Nanobody variants against a NUDIX hydrolase domain-like protein from Mucorales

The target was a NUDIX hydrolase domain-like protein from Mucorales, an order of fungi; the chain used may be a single domain of it. NUDIX hydrolases typically cleave nucleoside diphosphates linked to another group. The binder was a nanobody of 121 residues, which meets its target mainly through three loops, CDR1, CDR2 and CDR3. Both chains were numbered sequentially from their first residue.

Target sequence: EYGLTAREGRANNTVDENGIRQVAGCLPIDPINHRFLLITSTSDKNVWVIPKGGWEQDETVRQAAMRETWEEAGVKGPLTRHIGTFVEKAREGGIRAHHWIYEMEIREVAQRFPEEHKRERRW
Starting nanobody sequence: EVQLVESGGGLVQAGGFLRLSCELRGSTSSGYTIAWFRQAPGKEREFVAGMFLITFYAEFVKGRFTISRDNAKSTVYLQMSSLKPEDTAIYFCARRSGLAVAYRAENYDYWGRGTQVTVSS

Backbone model:
Amino acid sequence: EYGLTAREGRANNTVDENGIRQVAGCLPIDPINHRFLLITSTSDKNVWVIPKGGWEQDETVRQAAMRETWEEAGVKGPLTRHIGTFVEKAREGGIRAHHWIYEMEIREVAQRFPEEHKRERRW
Amino acid sequence: EVQLVESGGGLVQAGGFLRLSCELRGSTSSGYTIAWFRQAPGKEREFVAGMFLITFYAEFVKGRFTISRDNAKSTVYLQMSSLKPEDTAIYFCARRSGLAVAYRAENYDYWGRGTQVTVSS
């Protein structure tokens, strides 16, 4: 059951054995109309991103992907596949984070959701 | 160092086709968005097509151009068909950090030098 308040902070974020932060997210898909749901970036309203955020220690990576998708995009549904794990590099070299990206089949689109004031949704 | 090298431009008659290539040299990365922009004389650079996990296109080129990727060669392609004289421009590939849809030139960090496409009537 999902609430209307986003979890905040990075104190509980999962890292791997090398200290690399783990991020989880989803590409939410409407399979009937063959379209994707994206959200505005908080840093640039002209940029549209997939919902994603830190994988917290009290959840699985799949749970984190679903939670972040709910918090940022207000949609729910089953994860249909693991699209891939992608590397975010730091400017100074090395790896800043790993991004675990799943495909989600959208079953619900909410009118209200935790980050609705920070995000616009676009198909 | 990251370099983007475009190729495949040239002169073509209206109704023809070209395939542009953008080779990404330097560090290979899976967490970037790649896009093609174009600039006609006296005009600003305008978005043509881009990709990361999905592809996205400017309205004016939908159906005529296809963006694709060959990860083994670290190369992104723009397949152009049904070319028109108004497609004449210098075509640039560009890269930005992050998996995102972005339509504005200022959203991209690295740029190639461009390749000229000229479509005669």
């Amino acid at each position: 059951e999902y609430g209307l308040t986003a979890r905040e902070g990075r104190a509980n974020n999962t890292v791997d054995e090398n200290g690399i932060r783990q991020v989880a997210g989803c590409l939410p898909i409407d399979p009937i109309n063959h379209r994707f749901l994206l959200i505005t970036s908080t840093s640039d309203k002209n940029v549209w991103v997939i919902p994603k955020g830190g994988w917290e220690q009290d959840e699985t990576v799949r749970q984190a992907a679903m939670r972040e998708t709910w918090e940022e995009a207000g949609v729910k549904g089953p994860l249909t596949r693991h699209i891939g794990t992608f590397v975010e590099k730091a400017r100074e070299g090395g790896i800043r984070a790993h991004h675990w990206i799943y495909e989600m089949e959208i079953r619900e689109v909410a009118q209200r959701f935790p980050e609705e004031h920070k995000r616009e949704r676009r198909w | 160092e990251v370099q983007l090298v475009e190729s495949g431009g040239g002169l073509v008659q209206a109704g023809g086709f070209l395939r542009l290539s953008c080779e990404l040299r330097g560090s290979t990365s899976s967490g970037y968005t790649i896009a093609w922009f174009r600039q006609a004389p006296g005009k600003e650079r305008e978005f043509v097509a881009g990709m990361f996990l999905i592809t996205f296109y400017a309205e004016f080129v939908k159906g005529r151009f296809t963006i694709s990727r060959d990860n083994a060669k670290s190369t992104v392609y723009l397949q152009m068909s049904s070319l028109k004289p108004e497609d004449t421009a210098i075509y640039f590939c560009a890269r930005r950090s992050g998996l995102a849809v972005a339509y504005r030139a200022e959203n991209y960090d690295y740029w190639g030098r461009g390749t000229q496409v000229t479509v005669s009537s």

The site on the target combined a greasy surface with a polar rim. L27, F36, L38, I83, F86 and I101 supplied the greasy part on strands, with I50 in a nearby loop. V87, E88 and K89 ran along a strand beside them, and D44, N46, V47 and W48 formed a loop at another side. In the starting model, binder CDR1 reached V87 through S30. In CDR2, L53 packed against F86 and I54 against F36. In CDR3, L99 also met F86, V101 met L38 and W48, R104 met N46, and N107 hydrogen-bonded to D44.

All structures and outcomes here were computed, not measured: each mutation's effect was read by comparing how a structure prediction model scored the interface with and without it. Whether any of these designs binds in reality is unknown. The starting design served as the first current lead.

In silico, the V101R variant's affinity fell far below that of the current lead. V101, in CDR3 of the binder, had packed on target L38 and paired backbone to backbone with W48. The mutation replaced a small greasy side chain with a long, positively charged one, and the model could no longer place the complex with confidence. Without a reliable pose, the contacts could not say why. The starting design remained the lead.

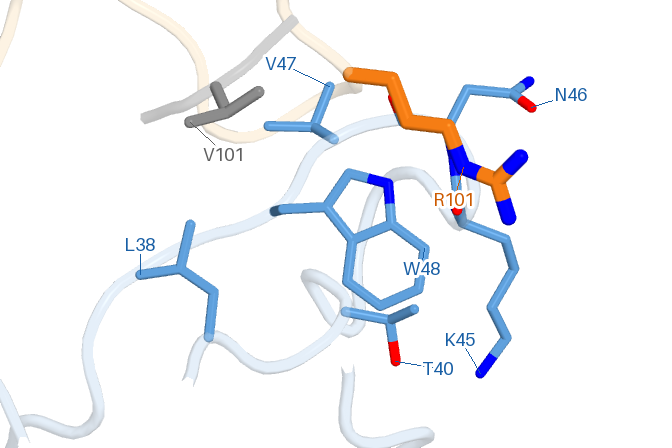
Close-up of V101R laid onto the earlier design's pose, with the old side chain gray, the new one orange, and target residues including L38, N46 and W48 blue. In every panel, a dashed line is a polar contact in that particular model; the text counts only contacts that most of the models share.

So, the S30T variant versus the current lead: the two were predicted to bind about equally. In CDR1, the S30 side chain had hydrogen-bonded to the backbone of target V87. T30 packed on F86 instead. Threonine keeps serine's hydroxyl and adds a methyl group, so a greasy contact may have made up for the lost polar one. The lead was unchanged.

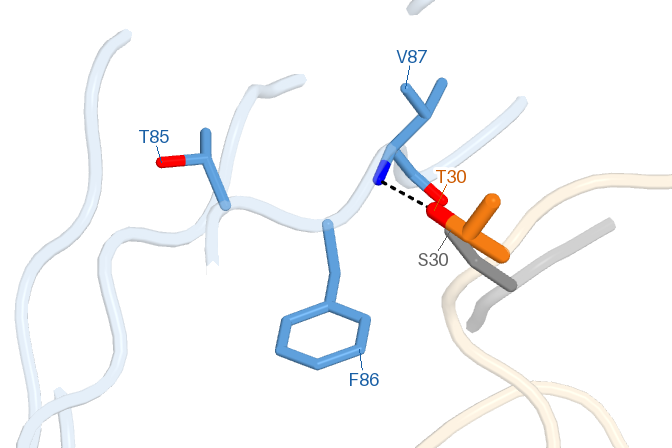
Close-up of S30T near target residues T85, F86 and V87.

With L99G, predicted binding weakened severely. L99 sat in CDR3 and packed on target F86. Glycine has no side chain to offer that aromatic ring, and the model found no placement it could trust. The likely reason is the loss of a greasy anchor, perhaps along with added looseness in the loop. The lead stayed as it was.

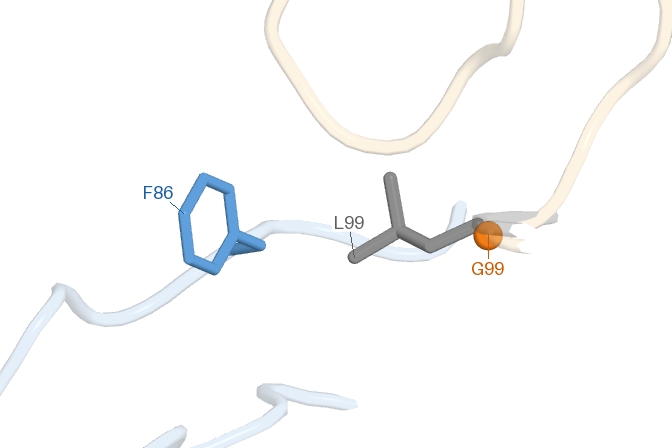
Close-up of L99G laid onto the earlier design's pose, beside target residue F86.

In silico, the S27L+S29V+N107R variant's affinity declined relative to the current lead. In CDR1, S27 had made no lasting contact and S29 had only grazed target V87, while N107 in CDR3 had hydrogen-bonded to D44. Arginine's positive charge might have been expected to suit the acidic D44, yet the predicted pose was too uncertain to show whether they met. The three mutations came together, so none could be singled out. The lead was kept.

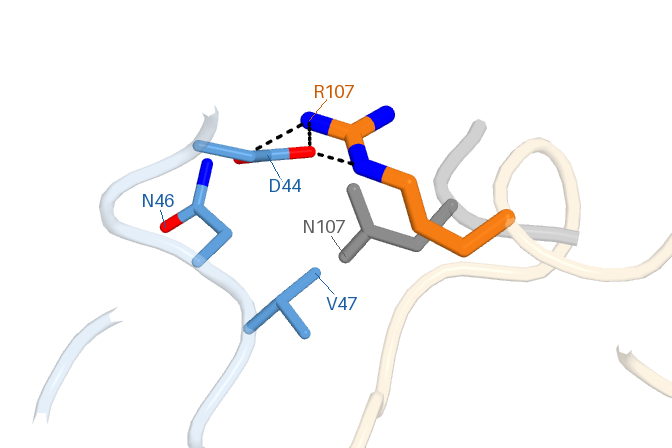
Close-up of N107R near target residues D44, N46 and V47.

So, the L53I variant versus the current lead: the variant was predicted to bind tighter. L53, in CDR2, had packed on target F86 alone. I53 packed on I83, F86 and I101. Leucine and isoleucine are equal in size and similarly greasy, so the gain probably came from the branched shape sharing its surface with more of the patch. This variant became the current lead.

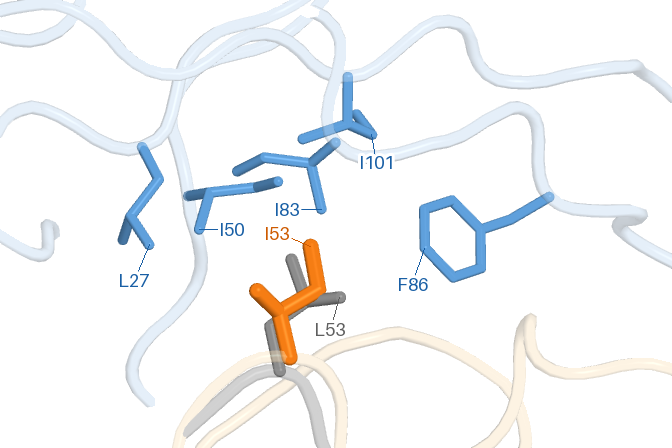
Close-up of L53I among target residues including I83, F86 and I101.

With S30L+I54V+N107W, predicted binding weakened greatly. In the new lead, S30 of CDR1 packed on target F86, I54 of CDR2 packed on L27 and F36, and N107 of CDR3 hydrogen-bonded to D44. Valine is smaller than isoleucine, and tryptophan is far bulkier than asparagine, but the variant gave no dependable pose in which to trace either change. The harm could not be assigned to one mutation. The L53I design stayed in the lead.

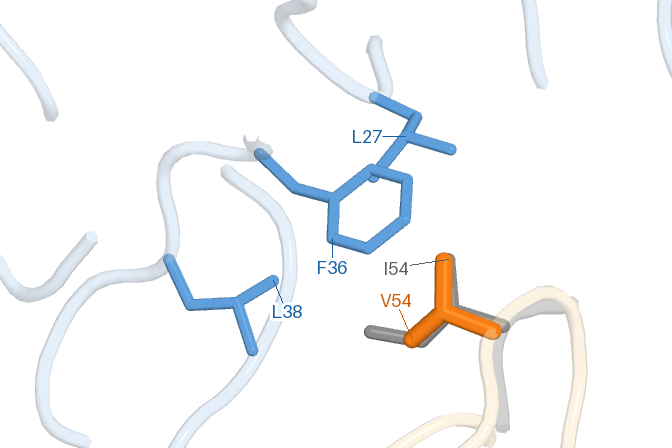
Close-up of I54V near target residues L27, F36 and L38.

In silico, the G31T variant's affinity was about on par with the current lead's. G31, in CDR1, had lightly touched target F86 and V87. T31 packed on F86, V87, E88 and H99, and its backbone bonded to that of V87. S30 also gained a backbone bond to V87, and V101 now packed on W48. These added contacts brought no clear predicted gain, and the contacts themselves do not explain why. The lead did not change.

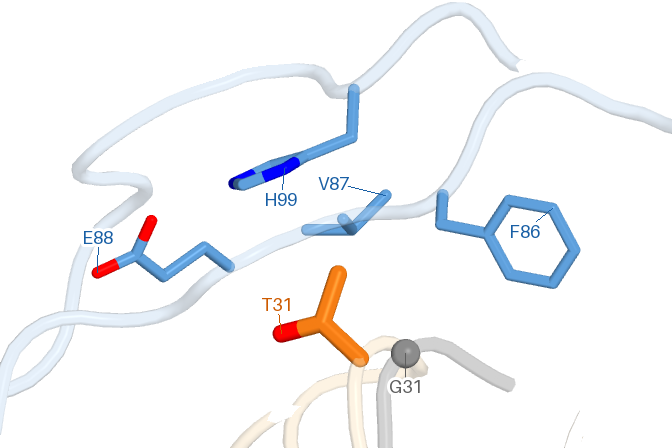
Close-up of G31T near target residues F86, V87, E88 and H99.

So, the S29E+V101L+N107Y variant versus the current lead: the variant was predicted to bind weaker. In CDR1, S29 had hydrogen-bonded to the backbone of target V87; E29 instead packed on E88 and K89 and bonded to the backbone of K89. In CDR3, L101 kept V101's contacts with L38 and W48 and added packing on W48. Y107 kept the bond to D44 and gained contacts with N46 and V47. On paper the interface had grown, so the contacts did not account for the decline, nor did they show which mutation caused it. The lead held.

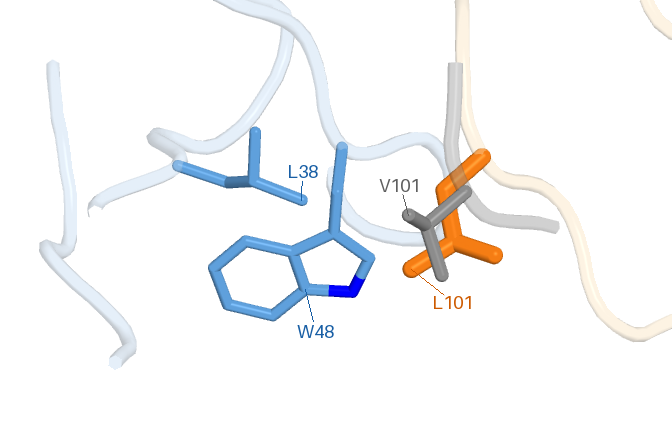
Close-up of V101L near target residues L38 and W48.

With L99I, predicted binding weakened. Both the old leucine and the new isoleucine in CDR3 packed on target F86, so the contact list showed no loss. Since size and greasiness were matched, the different branching is the likeliest source of a poorer fit. The L53I design was carried forward again.

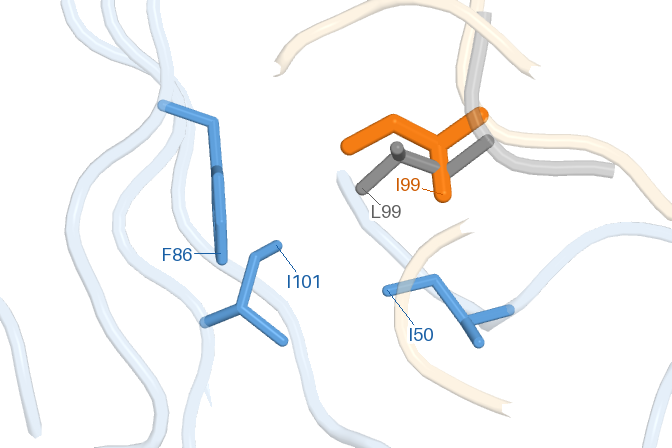
Close-up of L99I near target residues I50, F86 and I101.

In silico, the I54W variant's affinity declined relative to the current lead. I54, in CDR2, had packed on target L27 and F36. W54 gave up both and packed on I50. Tryptophan is greasy too, but much larger, and its bulk probably kept it from taking isoleucine's place. The lead remained the same.

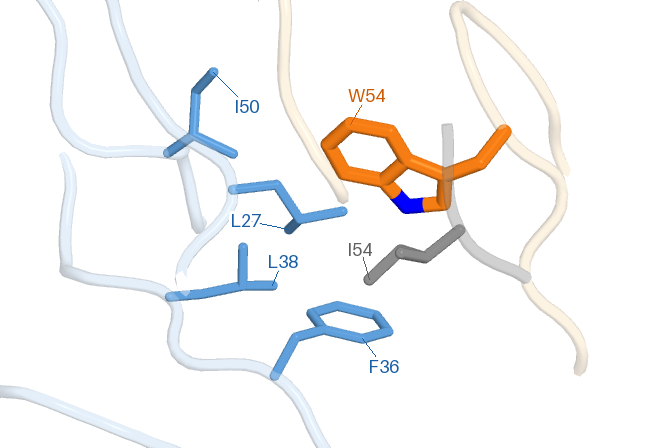
Close-up of I54W near target residues L27, F36, L38 and I50.

So, the Y32F variant versus the current lead: they were predicted to bind about the same. Y32, in CDR1, had packed on target K89. F32 lacks tyrosine's hydroxyl and made no lasting contact. Losing the touch on K89 carried no clear penalty, which suggests it added little in this pose. The lead was retained.

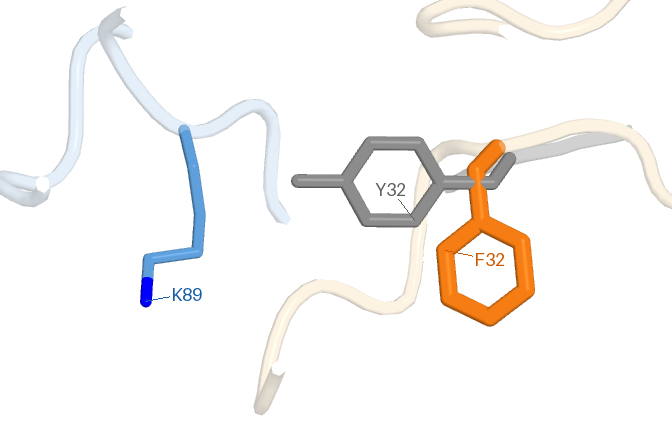
Close-up of Y32F near target residue K89.

With S30K, predicted binding weakened. Serine and lysine at this CDR1 position both packed on target F86. Lysine is longer and positively charged, and no acidic partner appeared for it in the model, so the charge may have been a cost without a return. The lead was not replaced.

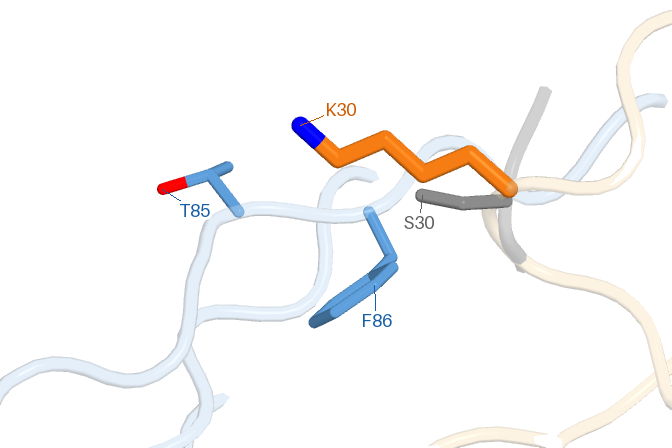
Close-up of S30K near target residues T85 and F86.

In silico, the S30T variant's affinity improved over the current lead's. This was the same mutation tried earlier, now on a design that already carried I53. S30 had packed on target F86, whereas T30 only grazed K89. The direct contacts shrank, so they do not explain the gain; the altered background may matter. The design with L53I and S30T became the current lead.

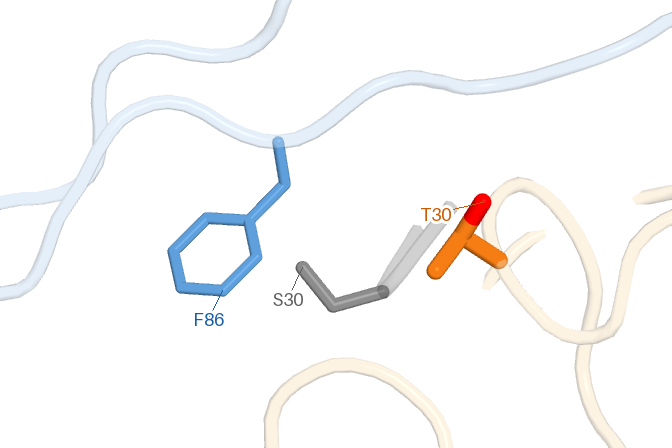
Close-up of S30T near target residue F86.

So, the G31N+L99T+Y110V variant versus the current lead: the variant was predicted to bind weaker. The nanobody shifted on the target. In CDR1, residue 31 moved its backbone bond from K89 to V87, and N31 packed on E88 and H99. S29 and T30 also gained bonds to V87, but Y32 lost K89 and the backbone of A90. In CDR3, T99 gave up leucine's packing on E88 and merely brushed V49, while V110 lost a light touch on R91. In CDR2, I53 left I50. Threonine's smaller, more polar side chain may have contributed, but the three mutations cannot be separated. The lead stood.

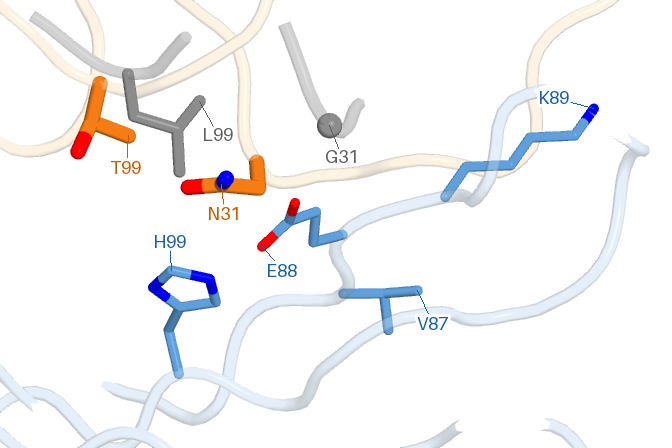
Close-up of G31N and L99T near target residues V87, E88, K89 and H99.

With R95N+R104I+Y110K, predicted binding weakened drastically. All three positions lie in CDR3. The R95 side chain had hydrogen-bonded to the backbone of target R91, and N95 made no lasting contact. R104 had both packed on and bonded to N46; I104 kept only the packing, as a greasy side chain cannot hydrogen-bond. K110 lost tyrosine's faint touch on R91. The pose shifted, and CDR1 lost bonds to K89 and A90. Lost polar contacts probably contributed, though not in shares that could be told apart. The lead was unaltered.

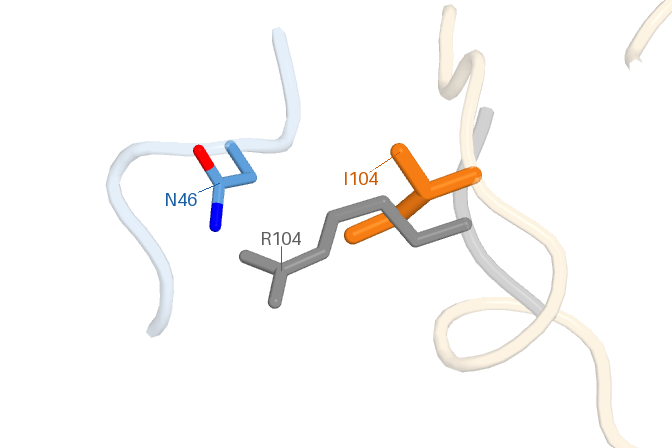
Close-up of R104I near target residue N46.

In silico, the Y32W+V101W+D109W variant's affinity dropped far below the current lead's. In CDR1, W32 lost tyrosine's bond to the backbone of target A90 and nearly all its packing on K89. In CDR3, W101 kept the contacts with L38 and W48 and added packing on W48. D109 had formed a salt bridge with R91; W109 could only pack there, having no charge. That loss is a plausible part of the decline, but the pose shifted and the mutations came as a set. The lead was kept.

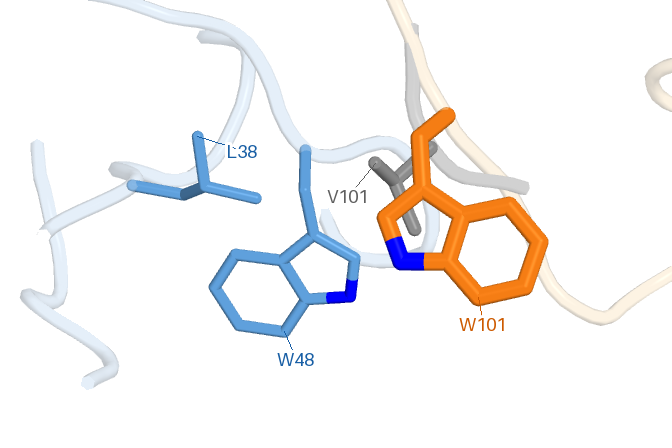
Close-up of V101W near target residues L38 and W48.

So, the S29D+G31F+V101R variant versus the current lead: the variant was predicted to bind far tighter. In CDR1, D29 packed on target K89, which carries the opposite charge. F31 packed on K52, F86, E88 and H99, and its backbone bond moved from K89 to V87, where T30 bonded as well. In CDR3, R101 kept valine's contacts with L38 and W48, and its side chain hydrogen-bonded to the backbone of W123. The pose shifted, with Y32 losing K89 and A90. The large aromatic ring at 31 may have helped, but no single mutation can take the credit. This variant became the lead.

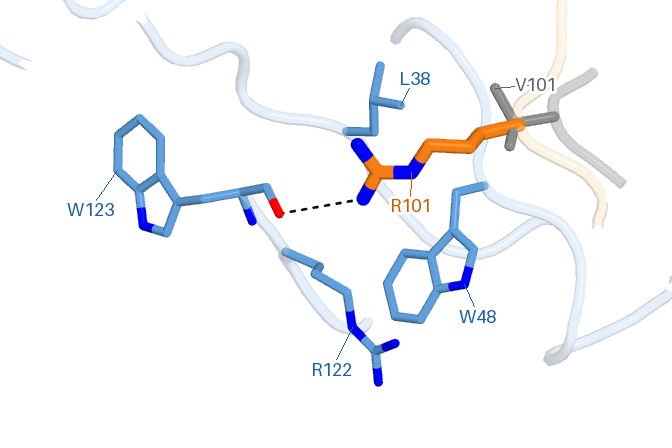
Close-up of V101R near target residues L38, W48, R122 and W123.

That last variant was the best design overall. It carried S29D, S30T, G31F, L53I and V101R relative to the start, was predicted to bind far more tightly, and had a confidently modelled interface.

Final nanobody sequence: EVQLVESGGGLVQAGGFLRLSCELRGSTDTFYTIAWFRQAPGKEREFVAGMFIITFYAEFVKGRFTISRDNAKSTVYLQMSSLKPEDTAIYFCARRSGLARAYRAENYDYWGRGTQVTVSS

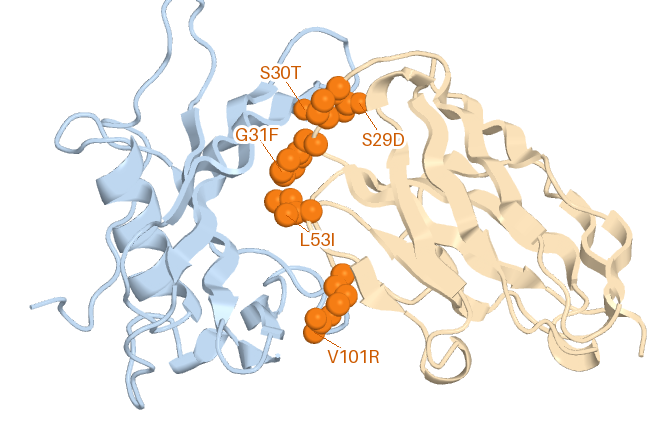
The whole final complex, with the target pale blue, the binder pale orange, and the side chains that differ from the start shown as orange spheres.

For this target, the predictions favor greasy side chains of the right shape at the centre. Binder position 53 did better with isoleucine than leucine, against I83, F86 and I101. Position 54 favored isoleucine against L27 and F36; tryptophan was worse, and valine was tried only in a poor combination. Position 99 favored leucine, since glycine and isoleucine each weakened predicted binding.

In CDR1, the predictions favor threonine at 30, though its benefit depended on the background, and they disfavor lysine. Position 31 accepted threonine without clear change, and phenylalanine appeared in the strongest combination, beside aspartate at 29 facing K89. Those two were never tested alone. Glutamate at 29 sat in a weaker combination, so an acid there is no assurance.

In CDR3, arginine at 101 was strongly unfavorable alone in the starting design, yet present in the best one, so it is best considered only with its partners. Keeping N107 opposite D44, R104 on N46, and R95 and D109 near R91 is the cautious choice: every combination that replaced them was predicted to be worse, though none isolated their roles. The things to avoid are a lost greasy anchor at 99, excess bulk at 54, and an unpaired positive charge at 30. A longer contact list alone was not a dependable sign of stronger predicted binding.